Single and paired edits to a minibinder against a bacterial DUF4258 domain-containing protein

The surface covered by the binder comprised a helix of the target, the neighbouring strands with their nonpolar and aromatic side chains, and several loops rich in charged residues. The starting binder, 92 residues long, met it mainly through its second and fourth helices. All structures and outcomes were computed, so the effects on binding are predictions that have not been tested by experiment.

Target sequence: MAKIGWIEKIRHGFEADSVLYTRHAKIEMETEEFGRIFDNEVYEAVCKGEVIEEYPDDRPYPSVLILGMTTIARPLHIVCAYNADEDMAIVITVYQPDPELWIDFKRRKRS

Starting binder: NRVSEEAFEEARELVQEVIDRFEEEGEDFSNWEVGDRLMSEVHEILDEYLPEDGDRAARARIYKLIGSRVGEQAPMFREAFEQKYERILRRQ

Predicted structure:
């Protein structure tokens, strides 16, 4: 099977309420400078989002960077992996991308 | 503020020692569980020397130090981590 199912596996985890947030992710969500990020917003963004970067060398599982919009059009970046043994999505970190650093929230501005 | 800067320097030294130890032990920062353990130790230091209700800029300087040391390898600390703390520092 091709690897193009990462986003689908991650969505399956969220739909089944099988999601692990790292302690780091919860802290970053709580202290987000653009405003606190709530669990339901992460769900909304994952469900309609797209993979914009892949990190195949991340451990213990490969991860992806997802760009998604909440229902009020708030952009979120979500670094997420999938644990196939537990059928579980792992939210490694979440933040709102700064438009000063990202073009269309998808492409890094050159520095 | 001299007291804040002294607390920052102490926290900085301790955090660097933690990172040095993780590196000496061969810890793999591409593994998010390693990053969580690192941050657990860092937060113990920060809670003692640079508490949340104190100097936000000093805490941000520590987080940027972590990003500069391990951020390229670490899923938790990639540019997202530096983006947040750079923004905090710009506003000071």
């Amino acid at each position: 099977m091709a690897k193009i199912g990462w986003i689908e596996k991650i969505r399956h985890g969220f739909e089944a309420d099988s999601v692990l947030y790292t302690r780091h992710a919860k802290i970053e969500m709580e202290t987000e400078e653009f405003g606190r990020i709530f669990d339901n917003e992460v769900y909304e963004a994952v469900c309609k989002g797209e993979v914009i970067e892949e990190y195949p060398d991340d451990r213990p599982y490969p991860s992806v960077l997802i760009l998604g919009m909440t229902t009020i059009a708030r952009p979120l970046h979500i670094v997420c992996a999938y644990n196939a043994d537990e059928d579980m999505a792992i939210v490694i970190t979440v933040y709102q991308p700064d438009p000063e650093l990202w073009i269309d929230f998808k492409r890094r501005k050159r520095s | 503020n001299r007291v804040s800067e002294e607390a920052f320097e102490e926290a900085r030294e301790l955090v660097q020692e933690v990172i040095d130890r993780f590196e000496e032990e061969g810890e793999d920062f591409s593994n998010w569980e390693v990053g969580d353990r690192l941050m657990s130790e860092v937060h113990e230091i920060l809670d003692e020397y640079l508490p949340e209700d104190g100097d936000r800029a000093a805490r941000a300087r520590i987080y940027k130090l972590i990003g500069s040391r391990v951020g390229e390898q670490a899923p938790m600390f990639r540019e997202a981590f530096e983006q947040k703390y750079e923004r905090i520092l710009r506003r000071q």

Each round edited the binder and compared the variant with the incumbent, the best design up to that point.

Round 1. Tryptophan in place of Ser30 was expected to reduce affinity greatly. This loop serine had formed a backbone-to-backbone hydrogen bond with target Arg59. The variant could not be placed reliably, perhaps because the bulky ring disturbed the close approach of the two loops.

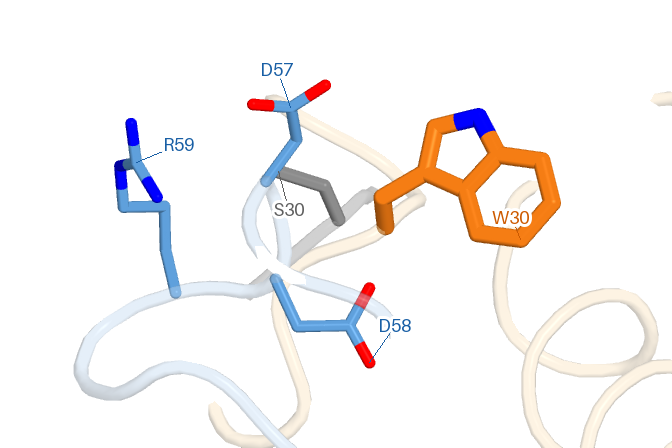
Tryptophan in place of Ser30, laid onto the earlier pose near target Asp57, Asp58 and Arg59, with the old side chain gray, the new one orange and target residues blue. The close-ups each come from a single predicted structure, whose polar contacts are dashed; a bond that most other predictions lack is treated as absent in the text.

Round 2. With lysine in place of Asp36, a large loss of affinity was predicted. The aspartate, in the second helix, had hydrogen-bonded to the backbone of target His24. No dependable pose emerged; lysine cannot accept such a bond and would probably be repelled by target Arg23.

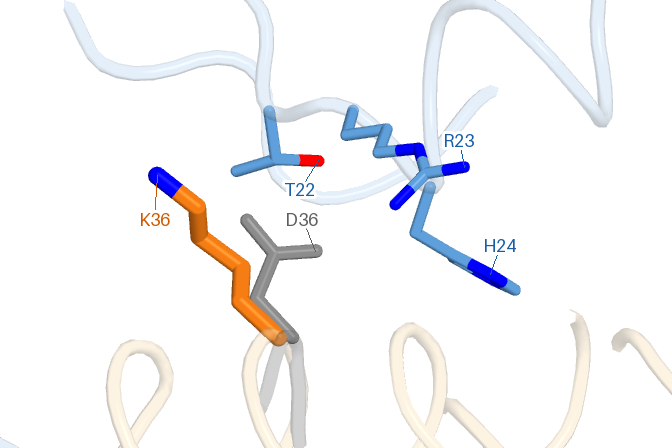
Lysine in place of Asp36, overlaid on the earlier pose beside target Thr22, Arg23 and His24.

Round 3. Aspartate in place of Ser40 was expected to enhance affinity, and the variant became the incumbent. One helical turn beyond Asp36, a hydrogen bond to target Arg23 became a salt bridge, suggesting that this arginine favored an acidic partner. Binder Glu79 also gained contact with target Tyr95.

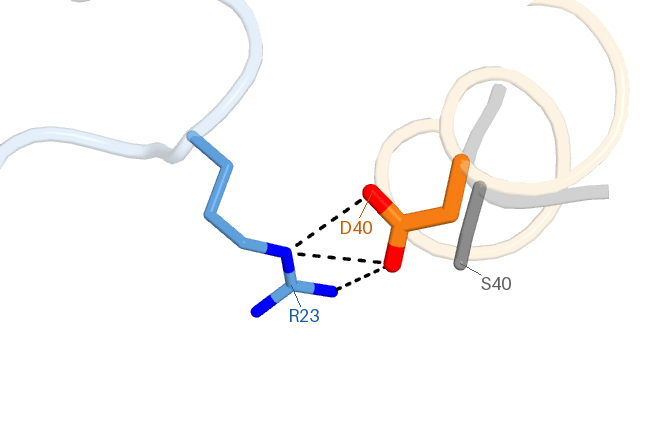
Aspartate in place of Ser40, with target Arg23.

Round 4. Arginine in place of Lys84, together with lysine in place of Ile88, lowered the expected affinity. In the fourth helix, Arg84 kept the salt bridge to target Glu28 and reached target Tyr95, but lost the hydrogen bond to target Thr31. Lys88 added a salt bridge to target Glu33, which isoleucine had only rested against. Neither edit could be blamed individually.

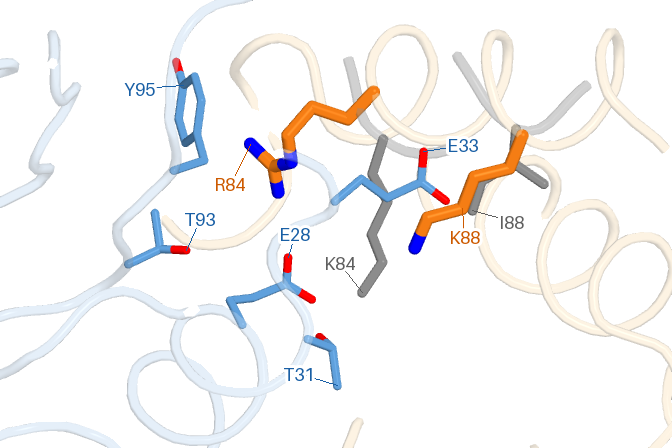
Arginine in place of Lys84 and lysine in place of Ile88, with target Glu28, Thr31, Glu33, Tyr95 and Thr93.

Round 5. Serine in place of Lys84 was expected to reduce affinity sharply. The links to target Glu28 and Thr31 vanished, the binder shifted, and its Trp32 left target Leu20 and Thr22. Lysine's reach and charge apparently helped to fix the pose.

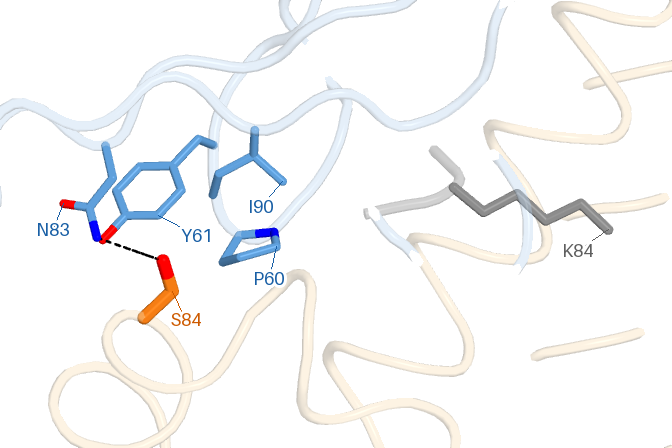
Serine in place of Lys84, with the old binder laid onto the new pose near target Pro60, Tyr61, Asn83 and Ile90.

Round 6. For arginine in place of Trp32, the predicted affinity fell steeply. At the start of the second helix, tryptophan had nestled against target Leu20, Thr22, Pro60, Ile90 and Ile92. The variant's position was uncertain, plausibly because a charged, flexible side chain suited this largely nonpolar patch poorly.

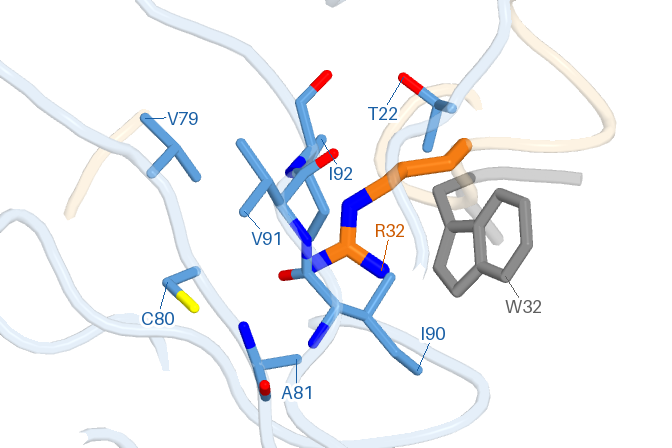
Arginine in place of Trp32, overlaid on the earlier pose near target Thr22, Val79, Ile90 and Ile92.

Round 7. Glutamine in place of both Glu52 and Arg87 was expected to reduce affinity substantially. Loop residue 52 was marginal before and after. Arg87, in the fourth helix, had lain against target Glu33 and Phe34 and paired with target Asp98, whereas Gln87 made no lasting contact and the binder sat differently. That loss was the likelier cause, although it was not isolated.

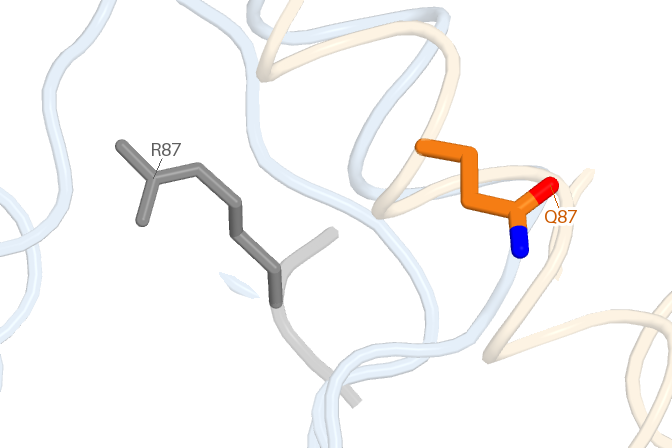
Glutamine in place of Arg87, with the old binder laid onto the new pose and no target residue close enough to draw.

Round 8. Methionine in place of His43 and threonine in place of Arg78 together brought a large expected drop in affinity. His43, in the second helix, had touched target Ile27; Arg78, in the fourth, had lain against target Tyr55 and formed a salt bridge with target Asp58. Threonine lacked that length and charge, but without a trustworthy pose the cause remained open.

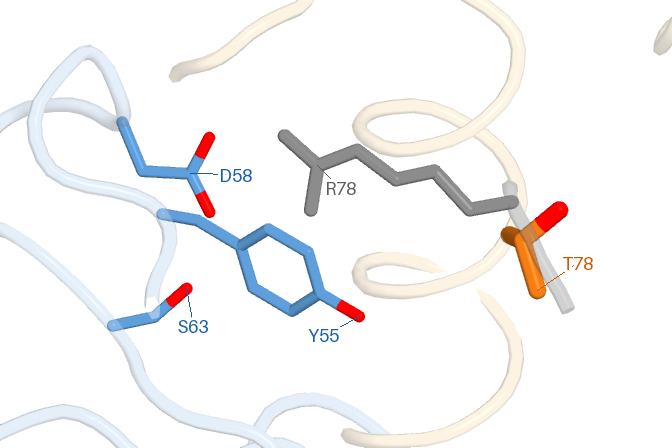
Threonine in place of Arg78, overlaid on the earlier pose near target Tyr55, Asp58 and Ser63.

Round 9. Arginine in place of Glu82, with tyrosine in place of Arg87, was expected to enhance affinity, and both edits entered the incumbent. Residue 82, in the fourth helix, remained peripheral, now also grazing target Leu101. Tyr87 gave up the salt bridge to target Asp98 but still lay against target Glu33 and Phe34, where an aromatic ring may have fitted better. Binder Asp36 and Lys84 gained salt bridges to target Arg23 and Glu33, respectively.

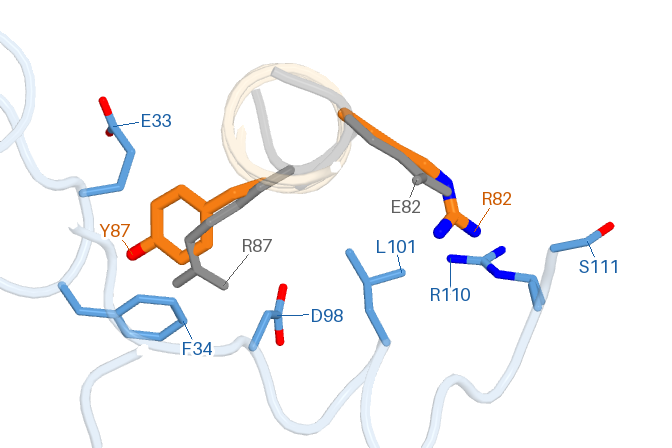
Arginine in place of Glu82 and tyrosine in place of Arg87, with target Glu33, Phe34, Asp98, Leu101 and Ser111.

Round 10. Aspartate in place of Glu52 left the expected affinity essentially unchanged, and the incumbent stood. The shorter side chain lost only a glancing contact with target Thr31, consistent with a minor role for this loop position.

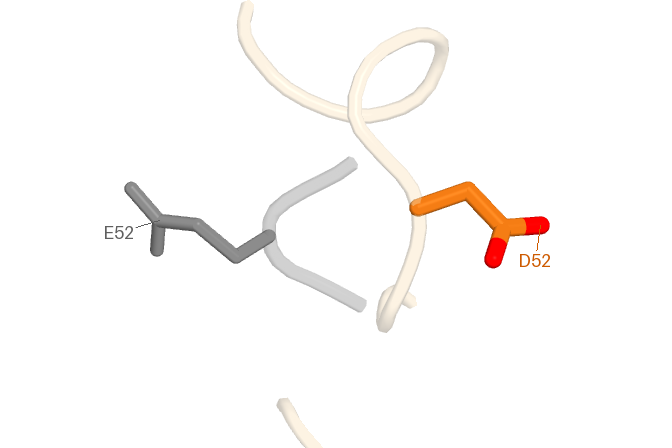
Aspartate in place of Glu52, with the old binder laid onto the new pose and no target residue within drawing distance.

Round 11. A reduction in affinity was predicted for leucine in place of Asp36. Leucine touched target Thr22 and His24 but could not reproduce the salt bridge to target Arg23 or the hydrogen bonds to the Arg23–His24 backbone. Binder Trp32 also moved from target Leu20 and Thr22 toward Asp58 and Arg59.

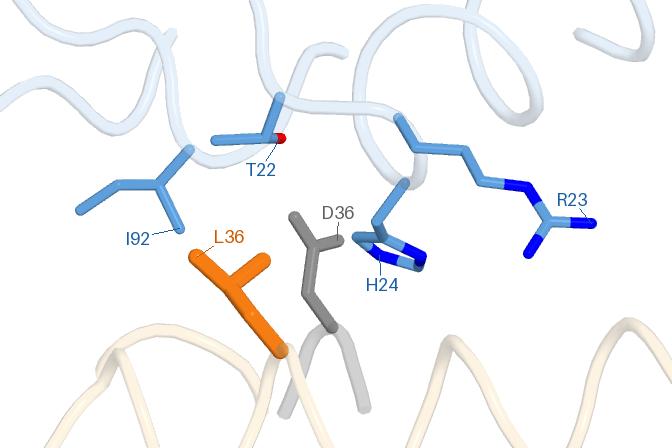
Leucine in place of Asp36, with target Thr22, Arg23, His24 and Ile92.

Round 12. Proline in place of Glu79 was expected to make little difference to affinity and was not kept. Early in the fourth helix, it exchanged contact with target Trp102 and a salt bridge to target Arg108 for packing against target Leu65, Val79 and Tyr95, plus a backbone hydrogen bond to Tyr95. The gains and losses seemed to balance.

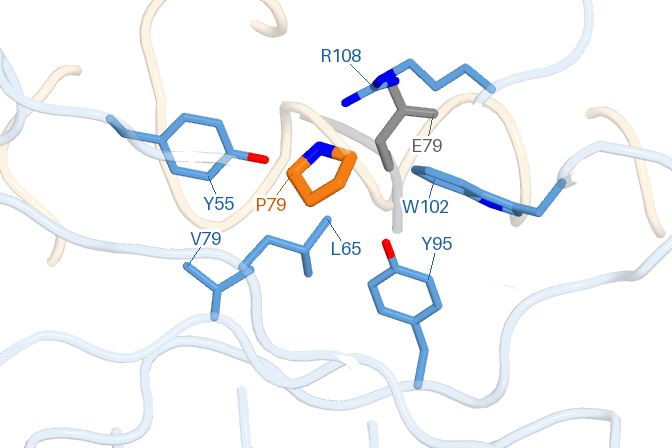
Proline in place of Glu79, with target Leu65, Val79, Tyr95, Trp102 and Arg108.

Round 13. Isoleucine in place of Asp36, combined with asparagine in place of Met39, was expected to reduce affinity severely. Ile36 touched only target Thr22, forfeiting the aspartate's polar bonds, and binder Trp32 again slipped. Asn39, in the second helix, met target His24 more closely than methionine had; its share of the loss was unknown.

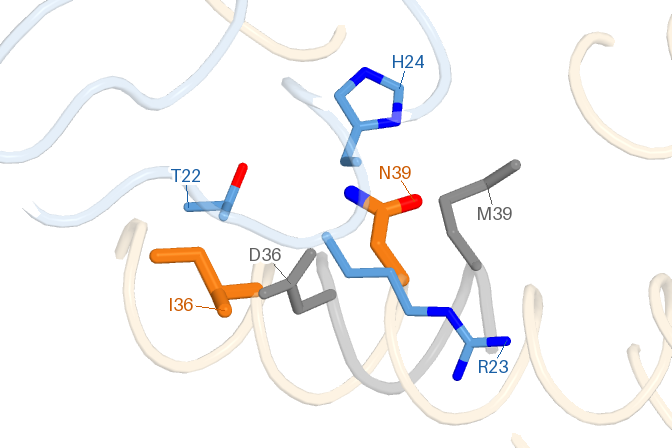
Isoleucine in place of Asp36 and asparagine in place of Met39, with target Thr22, Arg23 and His24.

Round 14. Arginine in place of Met39 weakened the predicted binding. Methionine had merely brushed target His24, while arginine hydrogen-bonded to it, touched target Ile27 and formed a salt bridge with target Glu28. Binder His43 lost its contact with Ile27, but the contacts did not clearly explain the decline.

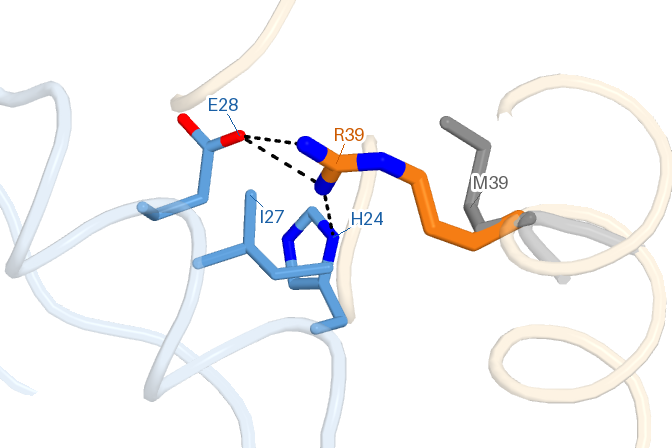
Arginine in place of Met39, with target His24, Ile27 and Glu28.

Round 15. With threonine in place of Asp36, affinity was expected to fall. Threonine only skimmed target Thr22, the bonds to target Arg23 and His24 disappeared, and binder Trp32 shifted once more. A neutral hydroxyl apparently could not stand in for the carboxylate.

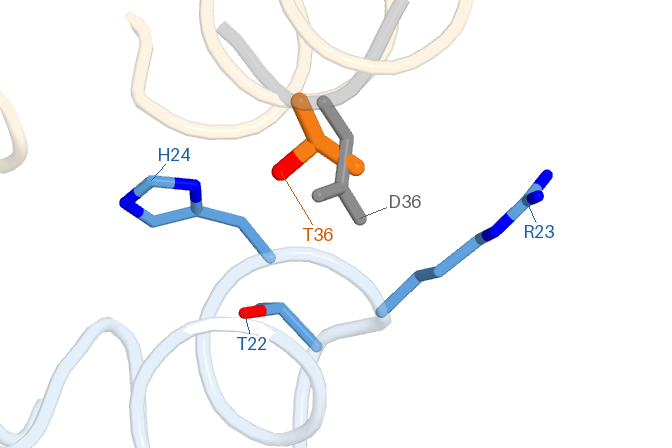
Threonine in place of Asp36, with target Thr22, Arg23 and His24.

Round 16. Leucine in place of Phe77 and phenylalanine in place of Arg78 were together expected to reduce affinity greatly. Leu77, in the fourth helix, drew closer to target His24 and hydrogen-bonded to it through the backbone, but Phe78 retained neither target Tyr55 nor Asp58. As in round 8, removing Arg78 was a plausible but unisolated cause.

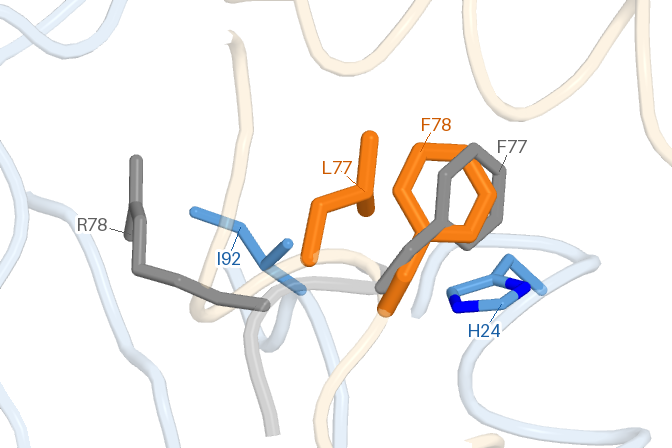
Leucine in place of Phe77 and phenylalanine in place of Arg78, with the old binder laid onto the new pose near target His24 and Ile92.

Round 17. Glycine in place of Ala80 raised the expected affinity, giving a new incumbent. Alanine, in the fourth helix, had pressed against target Tyr95; glycine only lightly touched target Glu28, Thr93 and Tyr95. Removing the methyl group may have let the binder resettle, since its Met39 now met target His24 and its Pro75 met target Tyr55.

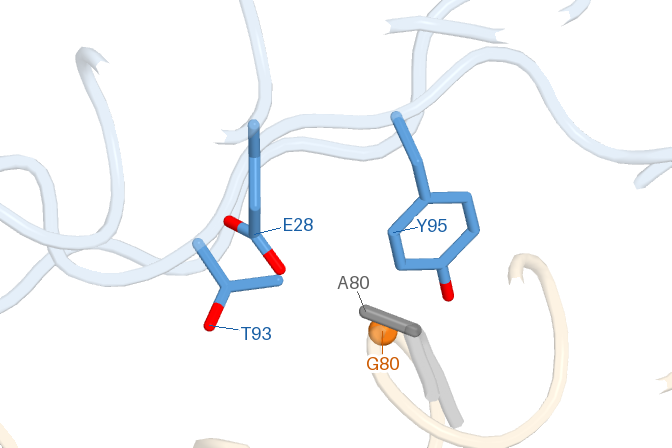
Glycine in place of Ala80, with target Glu28, Thr93 and Tyr95.

Round 18. Arginine in place of Tyr87 was expected to reduce affinity, so tyrosine stayed. This reversion restored the salt bridge to target Asp98 and kept contact with target Phe34, but lost the packing against target Glu33. Made alone, it supported a contribution from tyrosine to the gain in round 9.

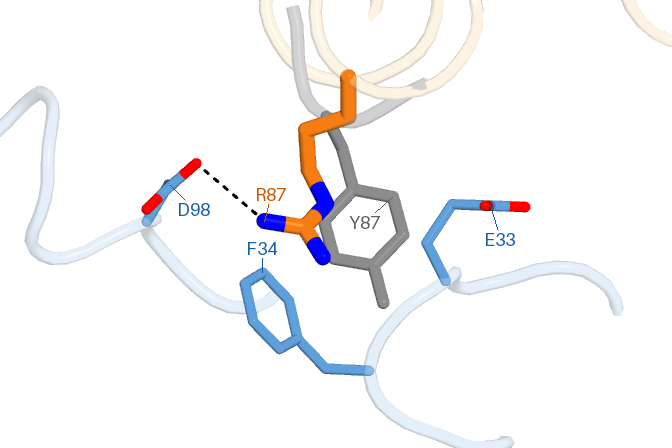
Arginine in place of Tyr87, with target Glu33, Phe34 and Asp98.

The best design overall was that of round 17, carrying Asp40, Gly80, Arg82 and Tyr87. Its interface was modelled with confidence, and its predicted affinity was far above that of the starting binder.

Final binder: NRVSEEAFEEARELVQEVIDRFEEEGEDFSNWEVGDRLMDEVHEILDEYLPEDGDRAARARIYKLIGSRVGEQAPMFREGFRQKYEYILRRQ

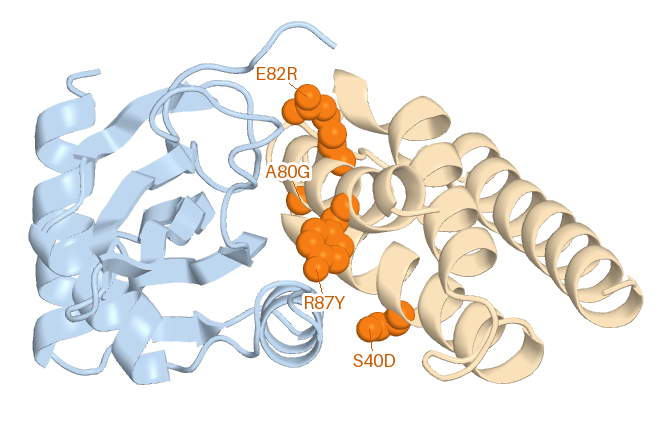
The final complex, with the target pale blue, the binder pale orange and side chains that differ from the start as orange spheres.

For this target, the predictions favored tryptophan at binder position 32, against the patch around target Leu20, Ile90 and Ile92, and aspartates at 36 and 40, facing target Arg23. In the fourth helix they favored lysine at 84 near target Thr31 and Glu33, tyrosine at 87 against target Glu33 and Phe34, and glycine at 80 beside target Tyr95. Arginine at 78 appeared worth keeping, although it was only changed in pairs, and the separate value of Arg82 was unknown. Positions 52 and 79 tolerated the single edits tried. The predictions argued against tryptophan at 30, arginine at 32 or 39, basic or neutral replacements at 36, and a short side chain at 84. A new salt bridge did not by itself ensure a predicted gain.